# Designing a minibinder against an HPt domain

A phenylalanine stands on one helix of the target, its oily ring surrounded by charged and polar neighbours. The target is an HPt domain-containing protein from Solirubrobacterales, and the binder is a 69-residue miniprotein. All structures and binding outcomes here are computed, not measured.

Target sequence: MHFVELPHLIDVRLDHEGLPAVTVVFDLTTDQIGATLHALRTIREARFANASMSTDEALALRELTSLVDEFADMSYAEATARIETTIARVGVLKDAVAEFGMGRHLEREGDMAAHPIAGALLPALEDLHAEALRAFFDANEASTTPRC

Starting binder: SRRRRRYFRFGQRDYRELLSDENEEVLEELREEVIEILEDIGDSEPKLREAFEVLLGRIEKRLAEVEAQ

Folding the sequences together gives this model.
């Protein structure tokens, strides 16, 4: 298994209401975008067939659909793409890539090419998601203790 | 899989429930939710687990402060 280093920035700022907002920034190569897009489409199809869906699952599916559109737009680029996104969208991305890697969809066109690339990204996406959440939690605690 | 994506909202919402001085019931509900998230993560994502363990500690600290008032 080959691990991928994923250069990134976790940017924490206060919004117009004084509340913490986190922007997650990272770059993906063309191959990584393509493999991720394939994973996102595969998992979106699987989740869309789900007849029973919680509120959180419905919100995550909405973000997943948006990510499919964004990655599809980027997949026509011939260079690395910079992704600027939210913690929730990183979480959705990480979960979809993880589920794709565990799924039984290796019979479909493109699965063989996408699977190893998406799998190599997974640990980096897991770290990115956790780091962003930790930064968000830390920022929220600081904002509620105004004298410290 | 059919597992819930419970932690999805923790990156998108105002944390007023986490930080409320007067709403012990909300804090207890949040505590239970985070415990369930930790059970779902198990040992599969150590860094994610650590982030939520820190959050749990802060919720428990906040509950103790509310009780002392």
């Amino acid at each position: 298994m080959h691990f991928v280093e994923l250069p990134h920035l976790i940017d924490v700022r206060l919004d117009h209401e004084g509340l913490p907002a986190v922007t997650v920034v990272f770059d993906l190569t063309t191959d990584q975008i393509g493999a991720t897009l394939h994973a996102l489409r595969t998992i979106r199809e699987a989740r869309f067939a789900n007849a029973s869906m919680s509120t959180d699952e419905a919100l995550a599916l909405r973000e997943l659909t948006s990510l499919v559109d964004e990655f599809a737009d980027m997949s026509y680029a011939e260079a690395t793409a910079r992704i600027e996104t939210t913690i929730a969208r990183v979480g959705v991305l990480k979960d979809a890539v993880a589920e794709f890697g565990m799924g039984r969809h290796l019979e479909r066109e493109g699965d063989m090419a996408a699977h190893p690339i998406a799998g190599a990204l997974l640990p980096a996406l897991e770290d990115l998601h956790a780091e962003a959440l930790r930064a968000f939690f830390d920022a929220n605690e600081a904002s509620t203790t105004p004298r410290c | 899989s059919r597992r819930r994506r419970r932690y999805f909202r923790f990156g998108q919402r105002d944390y007023r429930e986490l930080l409320s001085d007067e709403n012990e019931e909300v804090l207890e509900e949040l505590r239970e939710e985070v415990i369930e998230i930790l059970e779902d993560i198990g040992d599969s994502e150590p860094k994610l687990r650590e982030a939520f363990e820190v959050l749990l500690g802060r919720i428990e600290k906040r509950l103790a402060e509310v009780e002392a008032q």

The binder meets the target through a long loop near its N-terminus, its second helix and the loop preceding that helix. All mutations are in the binder. Each mutant is built from and compared with the best design so far, initially the starting binder.

## 1. R6E + L48V

Loop residue Arg6 grazes target Asp56, and helical Leu48 rests on target Ala130. What do a charge reversal and a shorter side chain do?

Result: The mutant is predicted to bind much more weakly. Val48 still meets Ala130, but Glu6 has no stable partner, the binder shifts, and its Tyr7 loses hydrogen bonds to target Lys94 and Asp95. Repulsion from Asp56 may contribute.

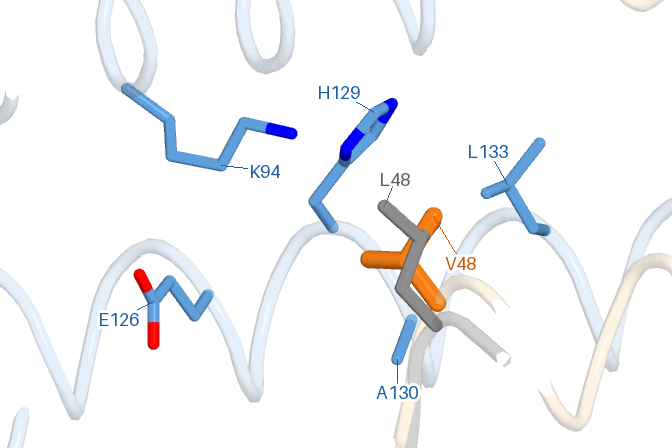
L48V near target His129, Ala130 and Leu133, with the old side chain gray, the new one orange and target residues blue. These views use one predicted model apiece and draw its polar contacts as dashes; the description keeps to bonds found in a majority of the models.

## 2. F52M + R58Y

On the second helix, Phe52 lies against target Leu133 and Phe137. Arg58 forms salt bridges with target Asp138 and Glu141 and hydrogen-bonds to Phe137's backbone. How do methionine and tyrosine compare?

Result: The calculation strongly disfavors them and finds no reliable binding arrangement. Losing the ring, the charge or both could be responsible.

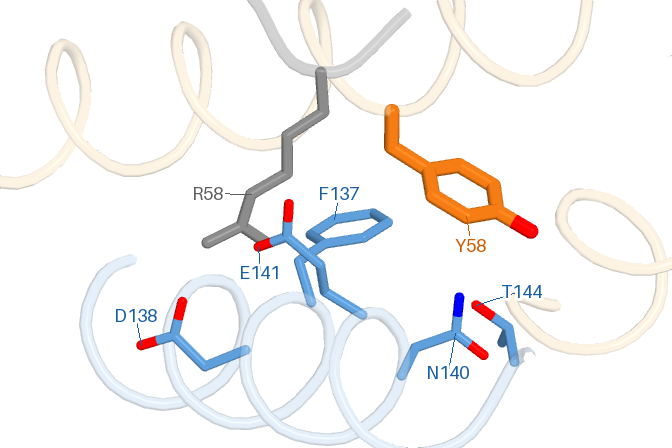
R58Y beside target Phe137, Asp138 and Glu141.

## 3. E50K + F52R

Helical Glu50 brushes target Arg134, while Phe52 covers target Leu133 and Phe137. What if both become positive?

Result: Predicted binding is greatly diminished, with no dependable placement. A hydrophobic patch probably suits arginine poorly, and Lys50 may repel Arg134.

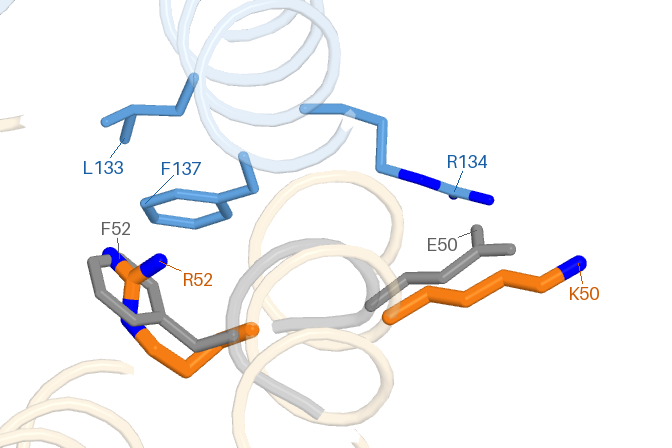
E50K + F52R overlaid on the earlier pose, near target Leu133, Arg134 and Phe137.

## 4. R9Y + L55I

Arg9 in the loop forms a salt bridge with target Asp56, and helical Leu55 touches target Phe137. How do tyrosine and isoleucine fare?

Result: The mutant is predicted to bind more weakly. Tyr9 hydrogen-bonds to Asp56 and contacts target Leu59, while Ile55 still meets Phe137. A neutral hydrogen bond may not repay the lost charge pair.

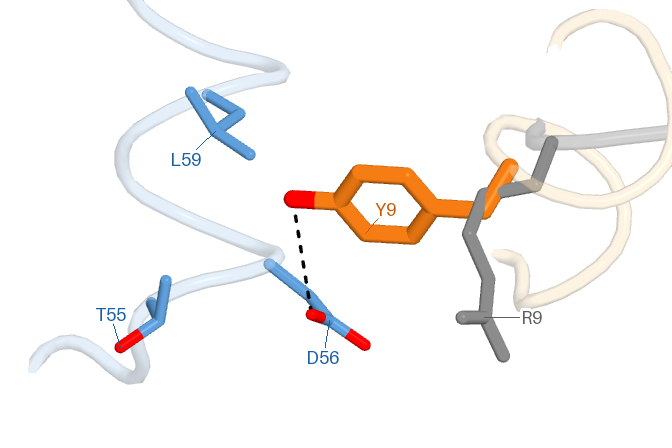
R9Y beside target Asp56 and Leu59.

## 5. Y15T + K47Y

Loop residue Tyr15 spans target Phe136, Phe137 and Asn140, and helical Lys47 pairs with target Asp127. What follows from threonine and tyrosine here?

Result: The pair is predicted to diminish binding sharply. Thr15 keeps only Asn140, adding a backbone hydrogen bond, and Tyr47 touches Asp127 without a salt bridge. These losses apparently outweigh a new bridge from binder Glu50 to target Arg134.

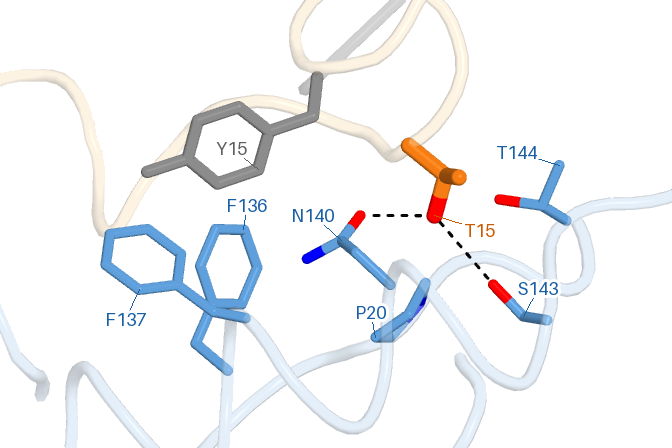
Y15T near target Phe136, Phe137 and Asn140.

## 6. R3H + Y7T

In the loop, Arg3 has no lasting partner, whereas Tyr7 hydrogen-bonds to target Lys94 and Asp95 and leans on His129. What do histidine and threonine change?

Result: Predicted binding is about the same. His3 remains free and Thr7 only grazes His129, suggesting that Tyr7's hydrogen bonds are dispensable here.

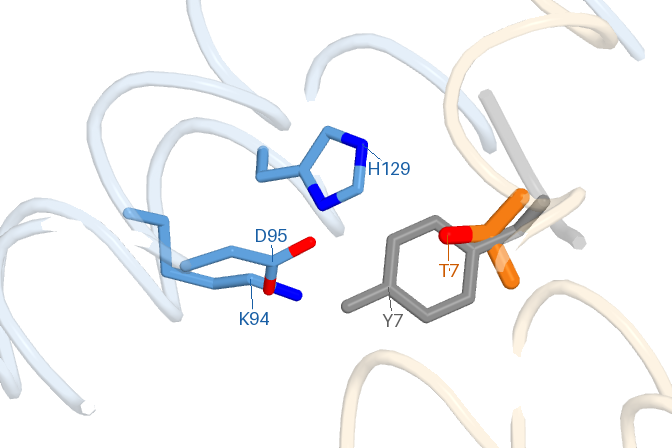
Y7T near target Lys94, Asp95 and His129.

## 7. R3D + F52M

Arg3 is unengaged, and Phe52 sits on target Leu133 and Phe137. How does an acid at 3 combine with methionine at 52?

Result: The calculation disfavors this mutant. Asp3 lies near the similarly charged target Glu57, and Met52 holds no consistent contact. A flexible chain seems a poor substitute for the ring, though repulsion may also count.

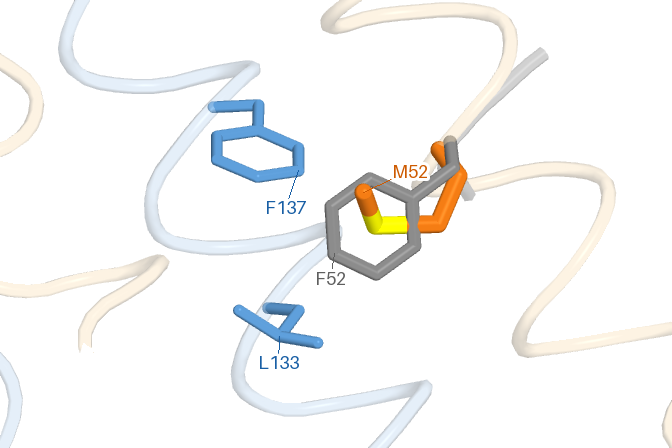
F52M near target Leu133 and Phe137.

## 8. Y15N + L19V

In the loop, Tyr15 contacts target Phe136, Phe137 and Asn140, and Leu19 touches target Thr144. What happens when both shrink?

Result: Much weaker binding is predicted, and the binder's position is uncertain. Smaller side chains may leave this hydrophobic surface uncovered or alter the loop's shape.

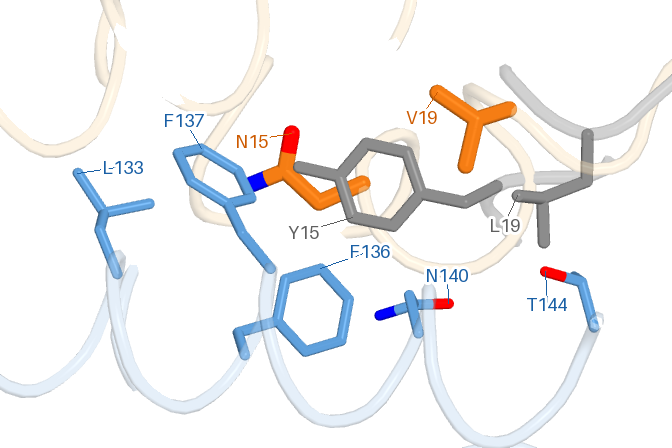
Y15N + L19V overlaid on the earlier pose, near target Phe136, Phe137 and Thr144.

## 9. Q12F + V54I

Loop residue Gln12 meets target Ala88, and helical Val54 meets target Arg134. What does extra hydrophobic bulk do?

Result: The calculation shows no clear preference. Both replacements keep the same partners, so the bulk seems to add little. A new salt bridge from binder Arg13 to target Glu17 brings no evident net gain.

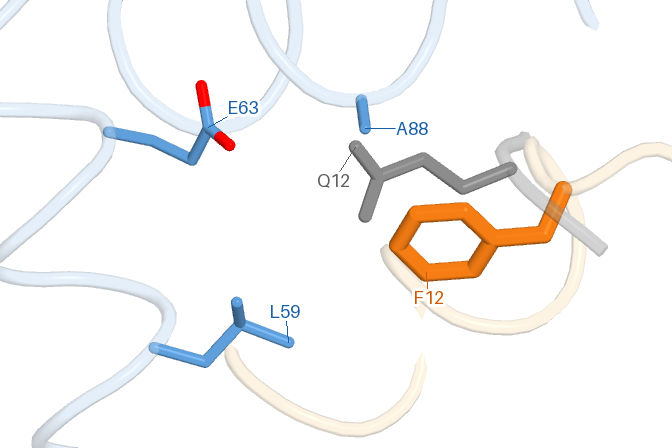
Q12F near target Leu59, Glu63 and Ala88.

## 10. F8L + F52V

Phe8 in the loop nestles among target Leu59, Ala60, Glu63, Ala88 and Val92, while Phe52 covers target Leu133 and Phe137. How do aliphatic replacements compare?

Result: They are predicted to diminish binding. Leu8 reaches only target Gly91 and Val92, and Val52 scarcely meets Phe137. Both are probably too small for their sites.

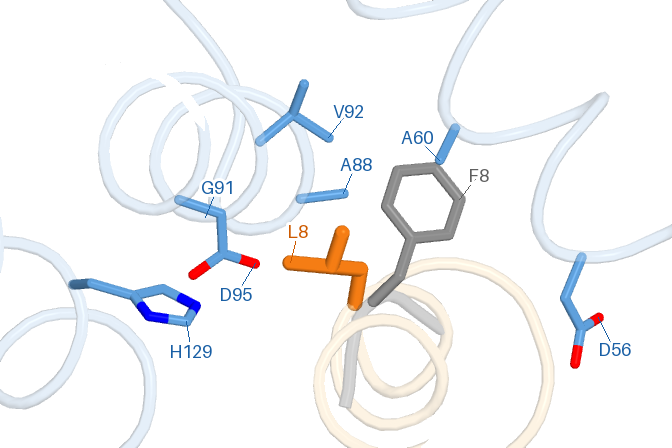
F8L near target Ala60, Gly91 and Val92.

## 11. F8I + E45R

Phe8 occupies the patch around target Ala60 and Val92. Glu45, just before the second helix, pairs with target Lys94 but lies near acidic Asp95 and Glu126. What do isoleucine and arginine bring?

Result: The mutant is predicted to bind far more weakly, with no trustworthy arrangement. Ring loss or repulsion from Lys94 could explain this.

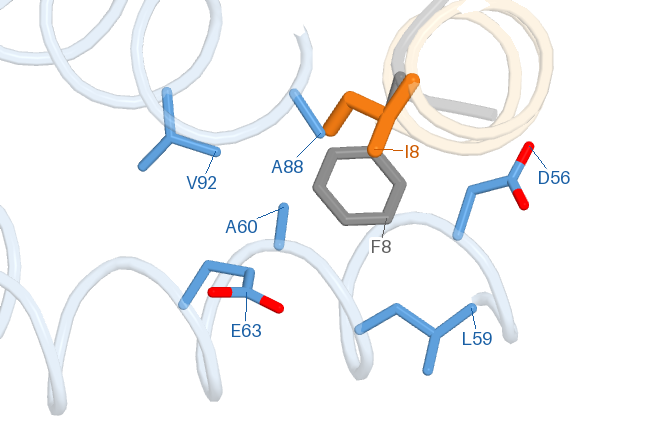
F8I overlaid on the earlier pose, near target Leu59, Ala60 and Val92.

## 12. R5S + F8W

Loop residue Arg5 lies near target Arg47, a like charge, and Phe8 fills the patch around target Ala60 and Val92. What about serine and a larger ring?

Result: Predicted binding is essentially unchanged. Ser5 has no stable contact, and Trp8 keeps all of phenylalanine's partners, suggesting room for different aromatics.

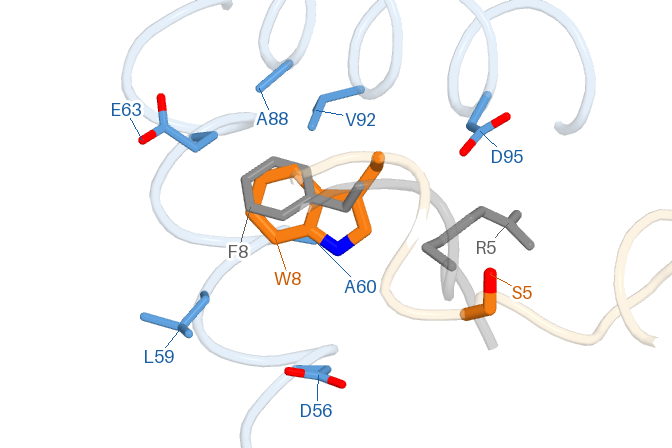
R5S + F8W with target Leu59, Ala60, Glu63, Ala88 and Val92.

## 13. F8Y + L55H

Phe8 rests in the patch around target Ala60 and Val92, and Leu55 on target Phe137. How do polar rings fare at both?

Result: The mutant is predicted to bind more tightly and becomes the best design so far. Tyr8 contacts target Ala60, Gly91 and Val92 and hydrogen-bonds to Asp95, while His55 meets Phe137. The added hydrogen bond or ring-to-ring contact may help; neither mutation is tested alone.

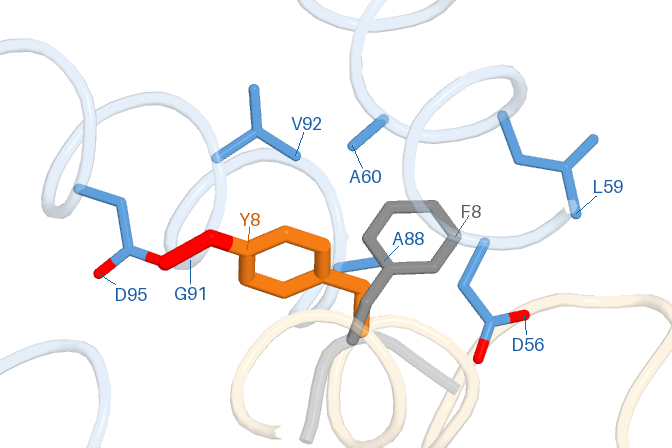
F8Y near target Ala60, Gly91, Val92 and Asp95.

## 14. Q12H + E17V

In the loop, Gln12 touches target Ala88, and Glu17 has no regular partner. What do histidine and valine change?

Result: The pair is predicted to boost binding, and this mutant is now the best design so far. His12 contacts target Leu59 and Ala88 and hydrogen-bonds to Glu63, a bond phenylalanine's ring could not make. Val17's backbone hydrogen-bonds to target Asn140. Either may help anchor the loop.

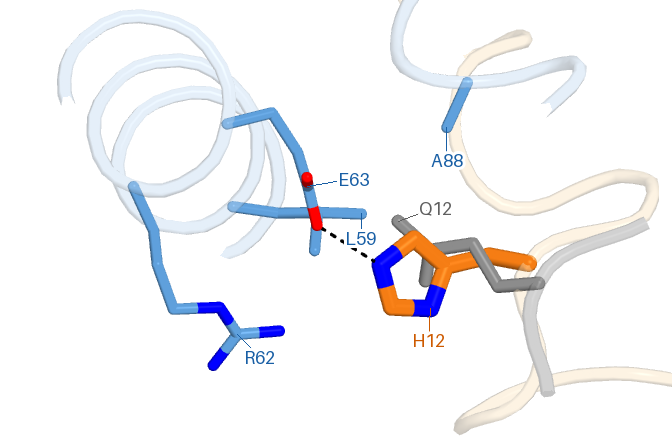
Q12H near target Leu59, Glu63 and Ala88.

## 15. Y15M + R58I

Tyr15 now lacks a stable target contact. Arg58 engages target Asp138, Glu141 and the Phe137 backbone. What if both become nonpolar?

Result: Weaker binding is predicted. Met15 is also unengaged, Ile58 retains only Glu141, and binder Leu19 loses a backbone hydrogen bond to target Asn140. Losing arginine's salt bridge and hydrogen bond is a plausible cause.

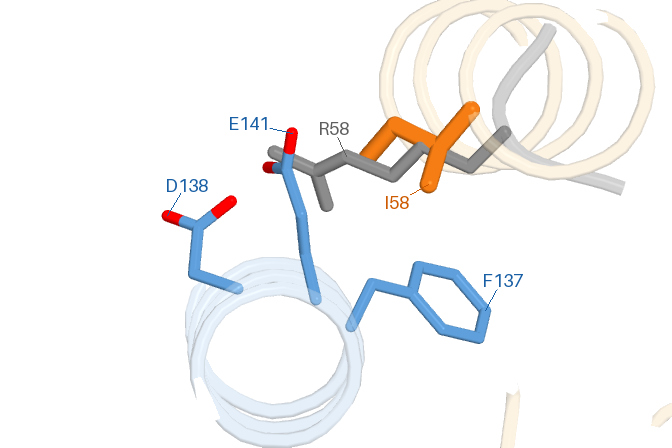
R58I beside target Phe137, Asp138 and Glu141.

## 16. A51Q + H55A

Helical Ala51 fits against target Arg134 and Phe137, and His55 also touches Phe137. What happens when one grows and the other shrinks?

Result: The calculation strongly disfavors the combination. Both keep their partners, but the binder moves and its Tyr8 loses the hydrogen bond to target Asp95, although binder Arg58 gains a bridge to target Glu141. Crowding at 51 or thinner packing at 55 may be responsible.

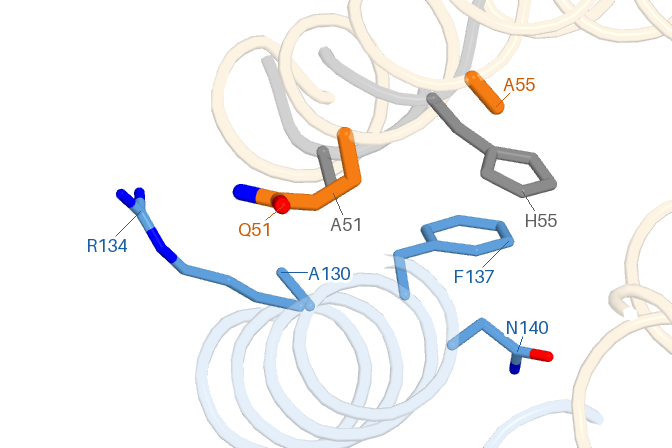
A51Q + H55A near target Arg134 and Phe137.

## 17. Y15N + R58K

Tyr15 has no lasting partner, while Arg58 bonds to target Asp138 and the Phe137 backbone. How do asparagine and lysine compare?

Result: The mutant is predicted to bind much more weakly and has no reliable placement. Lysine keeps the charge but lacks arginine's broad hydrogen-bonding tip. Tyr15 might also support the loop, which its contacts would not reveal.

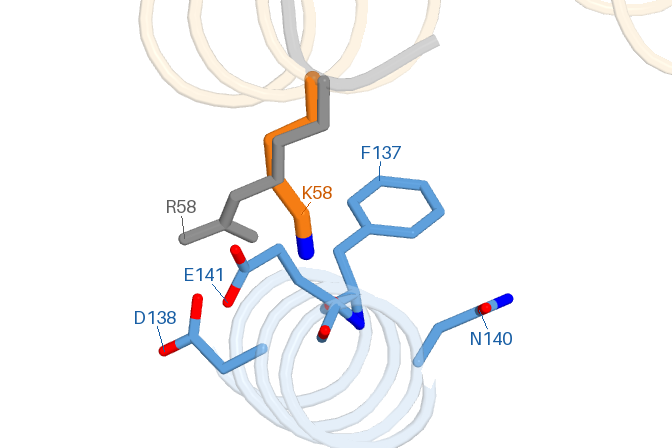
R58K overlaid on the earlier pose, near target Phe137, Asp138 and Glu141.

## 18. S20L + A51Y

Loop residue Ser20 touches target Thr144, and Ala51 lies against target Arg134 and Phe137. What do larger side chains do?

Result: They are predicted to diminish binding greatly, leaving the arrangement uncertain. As with glutamine, position 51 may lack room, though Leu20 could contribute.

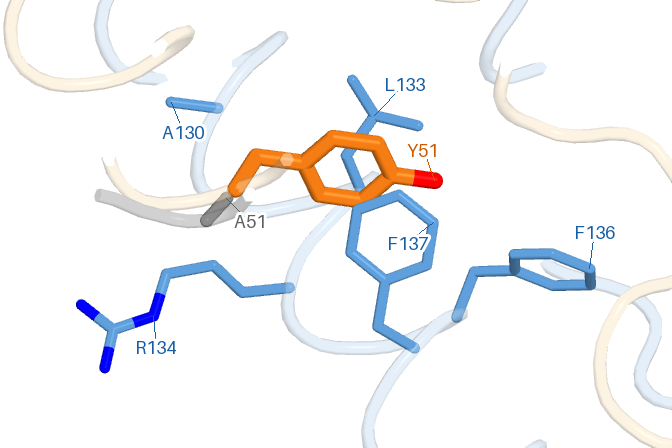
A51Y overlaid on the earlier pose, near target Ala130, Arg134 and Phe137.

## What this target wants from a binder

The overall best design is mutant 14, carrying F8Y + Q12H + E17V + L55H. It is predicted to bind more tightly than the starting binder, with a confidently modelled interface.

Final binder: SRRRRRYYRFGHRDYRVLLSDENEEVLEELREEVIEILEDIGDSEPKLREAFEVHLGRIEKRLAEVEAQ

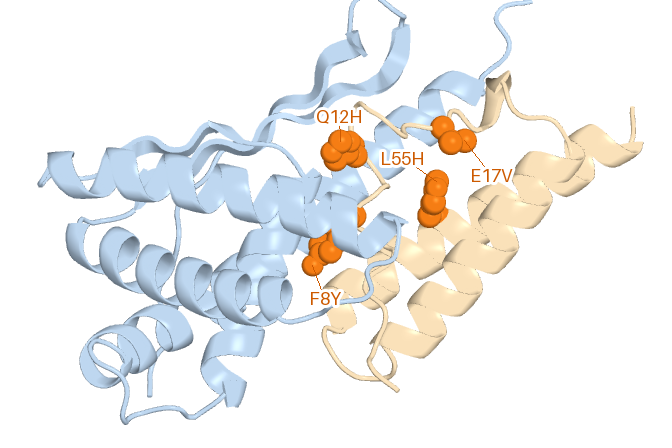
The final complex, with the target pale blue, the binder pale orange and side chains that differ from the start as orange spheres.

Because mutations come in pairs, individual preferences are inferences. Around target Phe137, which binder Phe10 also touches, the predictions favor a small alanine at 51, phenylalanine at 52 and histidine at 55, with Arg58 reaching target Asp138.

In the loop, they favor an aromatic at 8, particularly tyrosine bonding to target Asp95, and histidine at 12 bonding to target Glu63. Val17 accompanies backbone bonding to target Asn140. They also favor keeping Tyr15 and the binder's salt bridges from Arg9, Glu45 and Lys47 to target Asp56, Lys94 and Asp127, respectively.

The predictions argue against aliphatic residues at 8, losing the ring at 52, bulk at 51, replacing Arg58 even with lysine, and placing like charges face to face.